Reading an antibody interface on a yeast cytochrome b5-like protein

Our starting design is an antibody Fv, modelled with its heavy and light loops against helices and neighbouring loops of a cytochrome b5 heme-binding domain-containing protein from Saccharomycetales. Every structure and binding outcome here is computed, not measured.

The target: MFGSKDKEPTEIFKNNEKLSIKDLPIFTRSQLAQYNGTDKPELYVGIRGYIYDVTSNSNSYGPGKAYHKLVGKDVSRLLGLNKLKLLEDSDEYTWYTDDLDEKQQGIIDDWVKFFKMRYNIVGVIVDHN

The starting design: VH: QVQLQESGPGLVAPSQSLSITCTVSGFSLTSYGMNWVRQPPGKGLEWLGMIWSAGLTFYNSALKSRLSISKDNSKSQVFLKMNSLHTDDTARYYCARLGFSSRSYWGQGTTLTVSS VL: DIVLTQSPASLSASVGETVTITCRASGNVDIFLAWYQQKQGKSPQLLVYYASKLADGVPSRFSGSGSGTQYSLKINSLQPDDFGSYYCQHFNIDQLTFGGGTKLEIK

The predicted pose of the binder on its target:
Amino acid sequence: MFGSKDKEPTEIFKNNEKLSIKDLPIFTRSQLAQYNGTDKPELYVGIRGYIYDVTSNSNSYGPGKAYHKLVGKDVSRLLGLNKLKLLEDSDEYTWYTDDLDEKQQGIIDDWVKFFKMRYNIVGVIVDHN
Amino acid sequence: QVQLQESGPGLVAPSQSLSITCTVSGFSLTSYGMNWVRQPPGKGLEWLGMIWSAGLTFYNSALKSRLSISKDNSKSQVFLKMNSLHTDDTARYYCARLGFSSRSYWGQGTTLTVSS
Amino acid sequence: DIVLTQSPASLSASVGETVTITCRASGNVDIFLAWYQQKQGKSPQLLVYYASKLADGVPSRFSGSGSGTQYSLKINSLQPDDFGSYYCQHFNIDQLTFGGGTKLEIK
């Protein structure tokens, strides 16, 4: 986003920072995939194993919108590679980041910081780590 | 003290390219992202694009094919390049540090006139 | 992309009056909306961020409010220094956009 130092925390961010991973609902990849605004009305995006409810921003994530391709899965790898609008249907592992360099990992962390400021964390993904 | 200063060519012919440099002081480009904004005479503000501290760039979708933003962290400089200029690109061009905080920082802007 | 529509496009008012400028977003911006003031011949200056928080040095006669898609900037007891242009601005992680502006002129 901007940089790491010029961001005042939001109330959503403060609430997200209080969450314990052990208290969050657990999702499989197939369960997460249902939260696409069609199968279920909510829109969920996974980043670094956490699930964010982006339903409030349906103009970006809703069906037919620019970022709809990101919903229903952990997209950490796509964010780190800057492949937001070039997602191919054959991408098999949108979450894998172990081979990304320090700059790419930093890009994912910037996305996480912004998501934590705007969207509630609603769960964790367990079957792709 | 945070300071931003734009420098550019002033006058450019149509179809040529614009290059503007924003020189910053009082903060590090490794810690803050930067934005480019323009304002045609008598008109409103138009965002052109941004560069994140990590170097990732995003652009106004209507202008994306003609824009390139880059930076040199060690020289504290951010660069805007715009290709295929039209007379409609005549404007004052600003660099700005914008964020989620109680302050914004803008340069004074530099005027570009696109005329034959 | 989010489009911001400001109302009114121009406004005449007298010193001492109270005015309200509105900004409607084409989609939910979740308080990620700012207000800027631009005086003739000057760079823009931040007035409000996170929809309702005053920027440093901004007088308390300015206030921002709103949520979702509807936002307002209120200026109580207009001063001569308040005349100029006002812009709302939305920020998404990969997009920044400005409203069309509101010109506030002395009556």

Numbering runs sequentially along each chain. Antibody residues are marked heavy or light, and the rest belong to the target. The heavy chain touches the target's N-terminal stretch and the helix bearing Ile107, Trp111 and Phe114. The light chain shares that helix and reaches Glu8, Ser56, Tyr67 and Arg118. Each variant is compared with the parent, the best design so far.

We begin with heavy Leu56→Tyr in CDR-H2, where the leucine rests against Asn82 and Ile107. Computationally, this variant binds far less well than the parent. Tyrosine touches the same residues, but across the interface light Asp30 loses its bonds to Ser56 and Arg118. The bulkier ring may shift how the whole antibody sits.

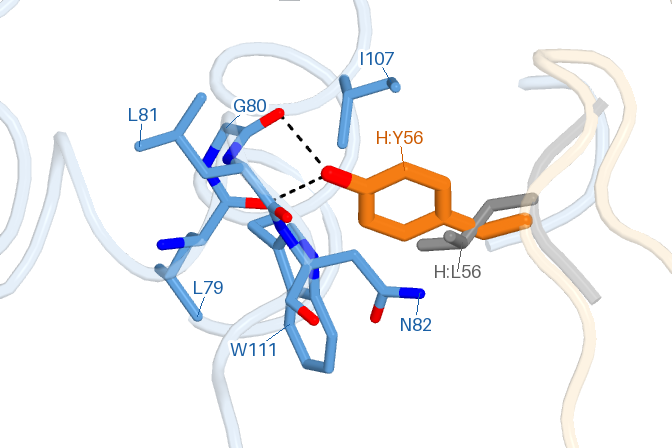
Heavy Leu56→Tyr near Asn82 and Ile107, with the old side chain gray, the new one orange and target residues blue. Here and below, any dashes link polar atoms that lie close in one sampled model; the text counts only contacts that most of the models share.

Light Ile93, in CDR-L3, lies against Trp111 and Phe114. Our model estimates that Ile93→Tyr greatly diminishes binding. It finds no reliable pose, so we can only speculate that this greasy site, in this parent, cannot accommodate a ring tipped with a hydroxyl.

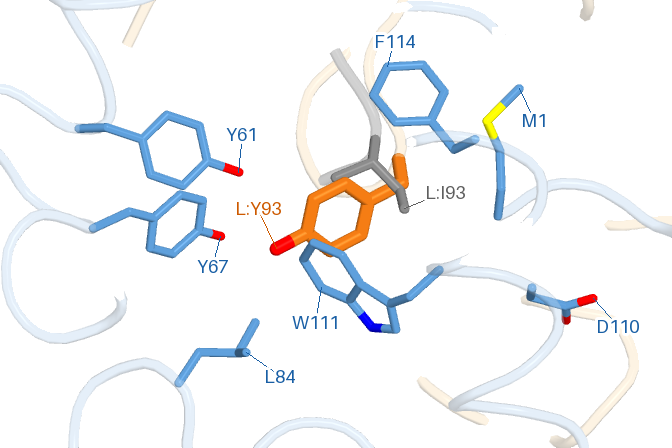
Light Ile93→Tyr laid onto the parent's pose, near Trp111 and Phe114.

Next door, light Asp94 touches and hydrogen-bonds to Tyr67. The Asp94→Phe substitution is predicted to compromise affinity severely. The ring contacts Ser60, Tyr61, Tyr67 and Trp111, but the hydrogen bond is gone, as are those from light Asn28 to Ser56 and Arg118. Extra packing apparently cannot repay the lost polar bonds.

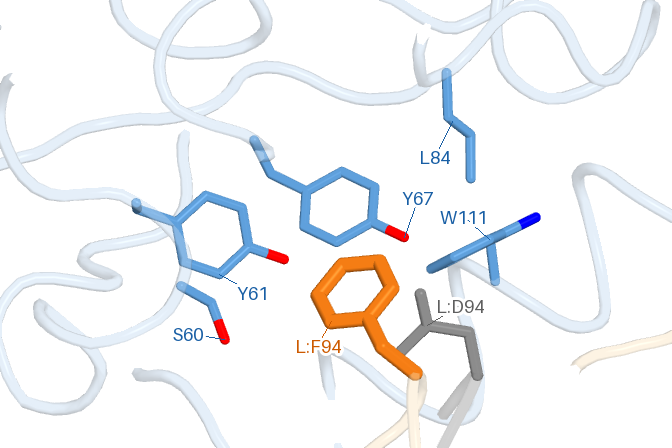
Light Asp94→Phe among Ser60, Tyr61, Tyr67 and Trp111.

In CDR-L2, light Tyr50 leans on Glu8 and Thr10 and hydrogen-bonds to the Glu8 backbone. Predicted affinity for the Tyr50→Phe variant drops steeply, and the complex can no longer be placed with confidence. Since only the hydroxyl is removed, its hydrogen bond is probably an important anchor.

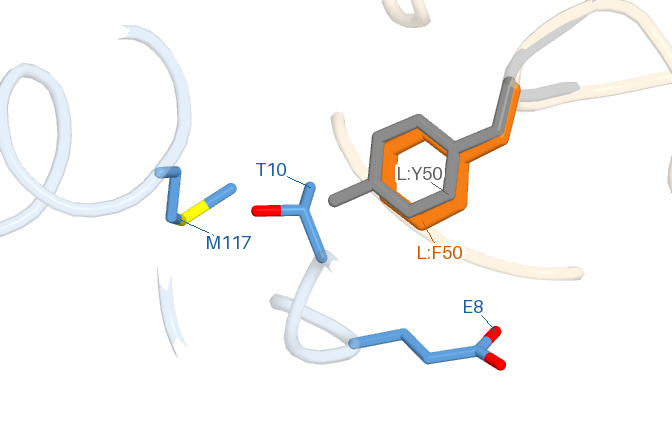
Light Tyr50→Phe laid onto the parent's pose, beside Glu8 and Thr10.

Now take light Phe32→Asp in CDR-L1, replacing a ring that covers Thr10, Met117 and Arg118. In the calculation, this variant compares unfavorably with the parent. The aspartate forms a salt bridge with Arg118, but the packing disappears and light Asp30 loses its own bridge to that arginine. We seem to have traded away nonpolar cover merely to move a charge pair.

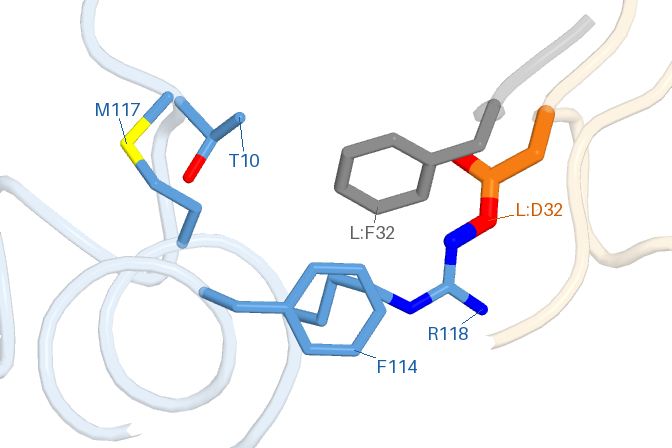
Light Phe32→Asp with Thr10, Met117 and Arg118.

Light His90, in CDR-L3, only grazes Arg118. By our model's estimate, His90→Arg weakens binding drastically. There is no trustworthy pose to inspect, though a long positive side chain could repel Arg118 or distort its own loop.

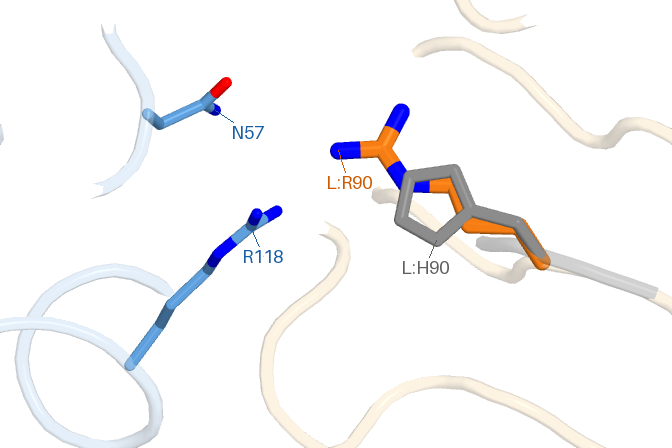
Light His90→Arg laid onto the parent's pose, near Asn57 and Arg118.

Back in CDR-H2, heavy Ala54 sits against Ile107. The Ala54→Pro substitution is expected to cost a great deal of affinity, and it leaves the docking uncertain. Proline restricts the backbone and removes its amide hydrogen, either of which might upset this loop.

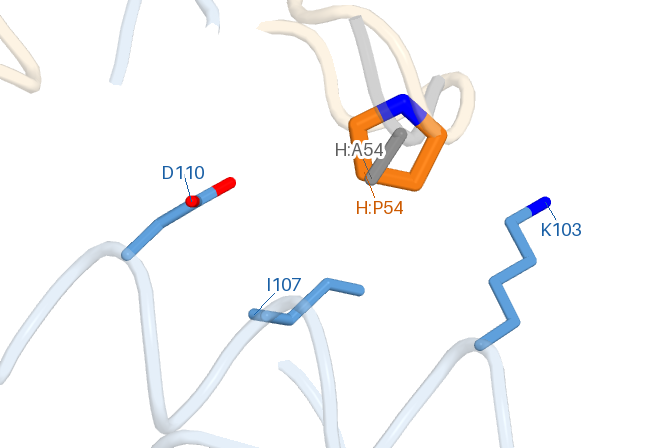
Heavy Ala54→Pro laid onto the parent's pose, near Ile107 and Asp110.

Light Asn92, in CDR-L3, hydrogen-bonds to Arg118. With Asn92→Asp, predicted affinity goes up. The aspartate makes a salt bridge with Arg118, hydrogen-bonds to Asn57 and touches Phe114. It likely helps by adding a complementary charge with almost no change of shape. This variant becomes the parent.

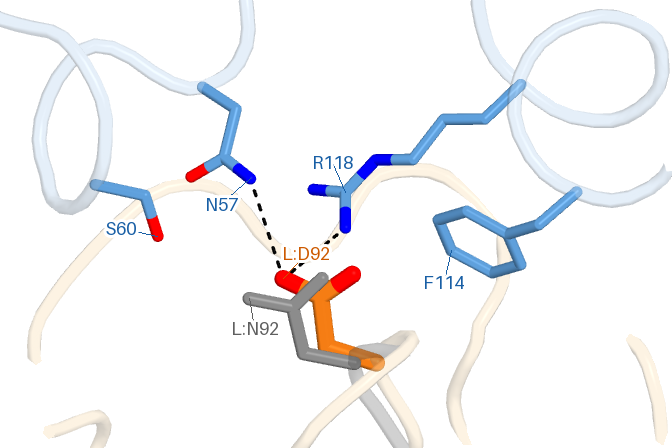
Light Asn92→Asp with Asn57, Phe114 and Arg118.

In this parent, light Ile93 contacts Phe2, Trp111 and Phe114, and we now try Ile93→Phe. Computationally, the variant binds better. The ring settles against Asp110, Trp111 and Phe114, while the backbone at heavy Ser53 and Ala54 gains hydrogen bonds to Asp110. An aromatic ring seems to suit this patch, which points to the hydroxyl as tyrosine's problem, although tyrosine was tested without light Asp92. Both substitutions now go forward in the parent.

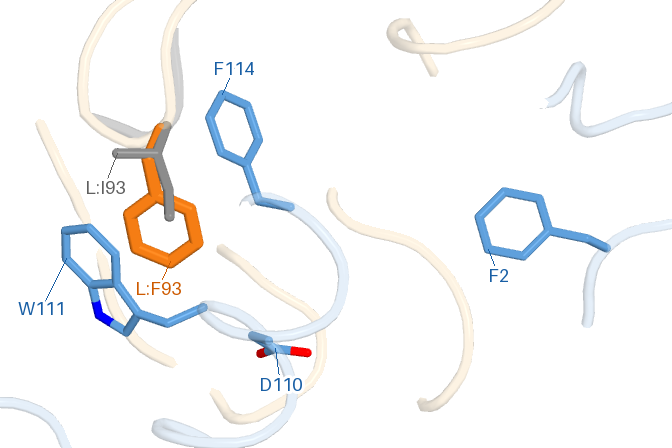
Light Ile93→Phe with Asp110, Trp111 and Phe114.

Heavy Tyr32, in CDR-H1, lies along Asp6 and Lys7. The model suggests that Tyr32→Leu diminishes binding. Leucine hardly reaches Asp6, and although the light chain gains bonds to Glu8, they apparently do not make up for the missing broad ring.

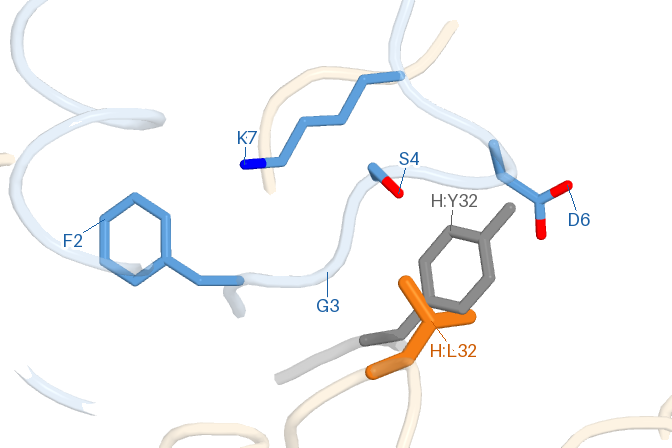
Heavy Tyr32→Leu near Asp6 and Lys7.

Light Asp30, in CDR-L1, hydrogen-bonds to Ser56 and forms a salt bridge with Arg118. The Asp30→Gly substitution is predicted to compromise affinity. Glycine keeps no lasting contact, and light Asn28 also lets go of Ser56. The acid probably secures this edge of the interface, even with light Asp92 present.

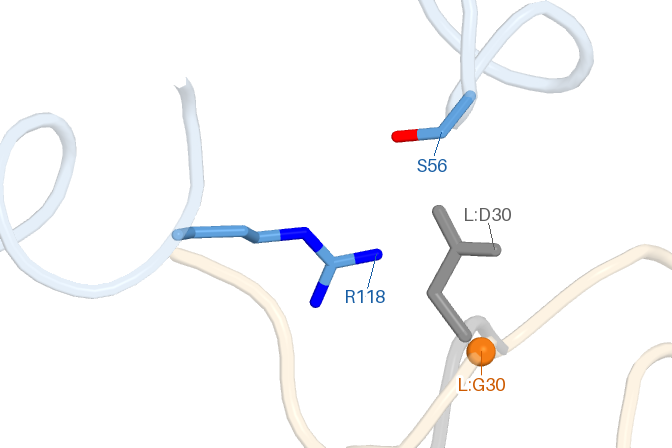
Light Asp30→Gly with Ser56 and Arg118.

In CDR-H3, heavy Phe100 nestles against Thr10, Phe114 and Met117, and its backbone hydrogen-bonds to that of Glu8. Predicted affinity for Phe100→Tyr goes down. The tyrosine only brushes Asp6, Lys7 and Glu8, suggesting that the hydroxyl keeps the ring out of its largely nonpolar niche.

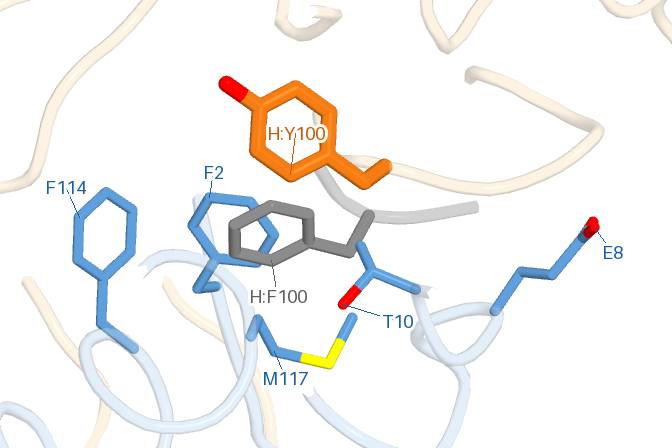
Heavy Phe100→Tyr near Glu8, Thr10, Phe114 and Met117.

We return to heavy Tyr32, still against Asp6 and Lys7, with Tyr32→Trp. Computationally, this variant binds comparably to the parent. Tryptophan keeps both contacts and adds packing and a hydrogen bond with Ser4, for no clear gain. Set beside leucine, this suggests that either broad ring will serve. The parent keeps tyrosine.

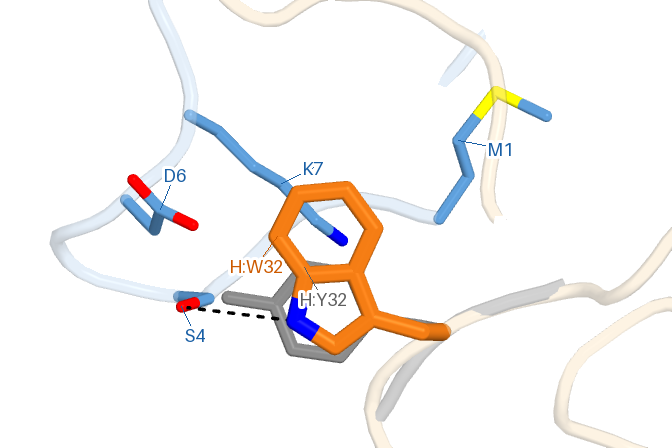
Heavy Tyr32→Trp with Ser4, Asp6 and Lys7.

Light Phe32 touches Thr10 and Arg118 in the current parent. Our model estimates that Phe32→Leu leaves binding about the same. Leucine gives up Thr10 but still lies against Arg118. Given the aspartate result, nonpolar bulk seems to matter here more than aromaticity. The parent is unchanged.

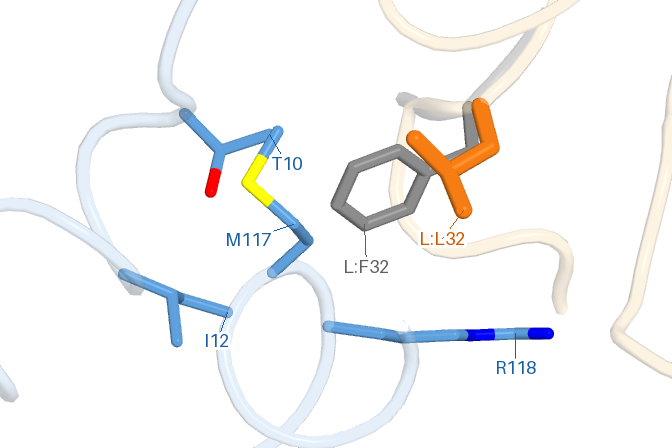
Light Phe32→Leu with Thr10 and Arg118.

The best design overall carries light Asn92→Asp and Ile93→Phe, and is predicted to bind far better than the start, with a confidently modelled interface. In that model light Asp92 retains its bond to Asn57, while the salt bridge to Arg118 comes from light Asp30.

Its sequence: VH: QVQLQESGPGLVAPSQSLSITCTVSGFSLTSYGMNWVRQPPGKGLEWLGMIWSAGLTFYNSALKSRLSISKDNSKSQVFLKMNSLHTDDTARYYCARLGFSSRSYWGQGTTLTVSS VL: DIVLTQSPASLSASVGETVTITCRASGNVDIFLAWYQQKQGKSPQLLVYYASKLADGVPSRFSGSGSGTQYSLKINSLQPDDFGSYYCQHFDFDQLTFGGGTKLEIK

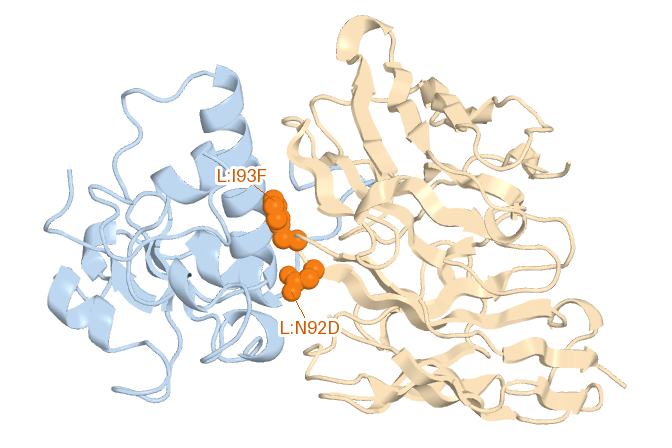
The final complex, with the target pale blue, the binder pale orange and the side chains that differ from the start as orange spheres.

So what does this target want? The predictions favor phenylalanine at light 93 and heavy 100, covering the helix face of Trp111, Phe114 and Met117. Around Arg118, Ser56 and Asn57, they favor aspartates at light 30 and 92, with a nonpolar side chain at light 32. They favor keeping light Asp94 for Tyr67, the hydroxyl of light Tyr50 for the Glu8 backbone, and a broad aromatic at heavy 32 along Asp6 and Lys7. They disfavor tyrosine at light 93, heavy 100 or heavy 56, proline at heavy 54, arginine at light 90, and giving up an established hydrogen bond for more packing.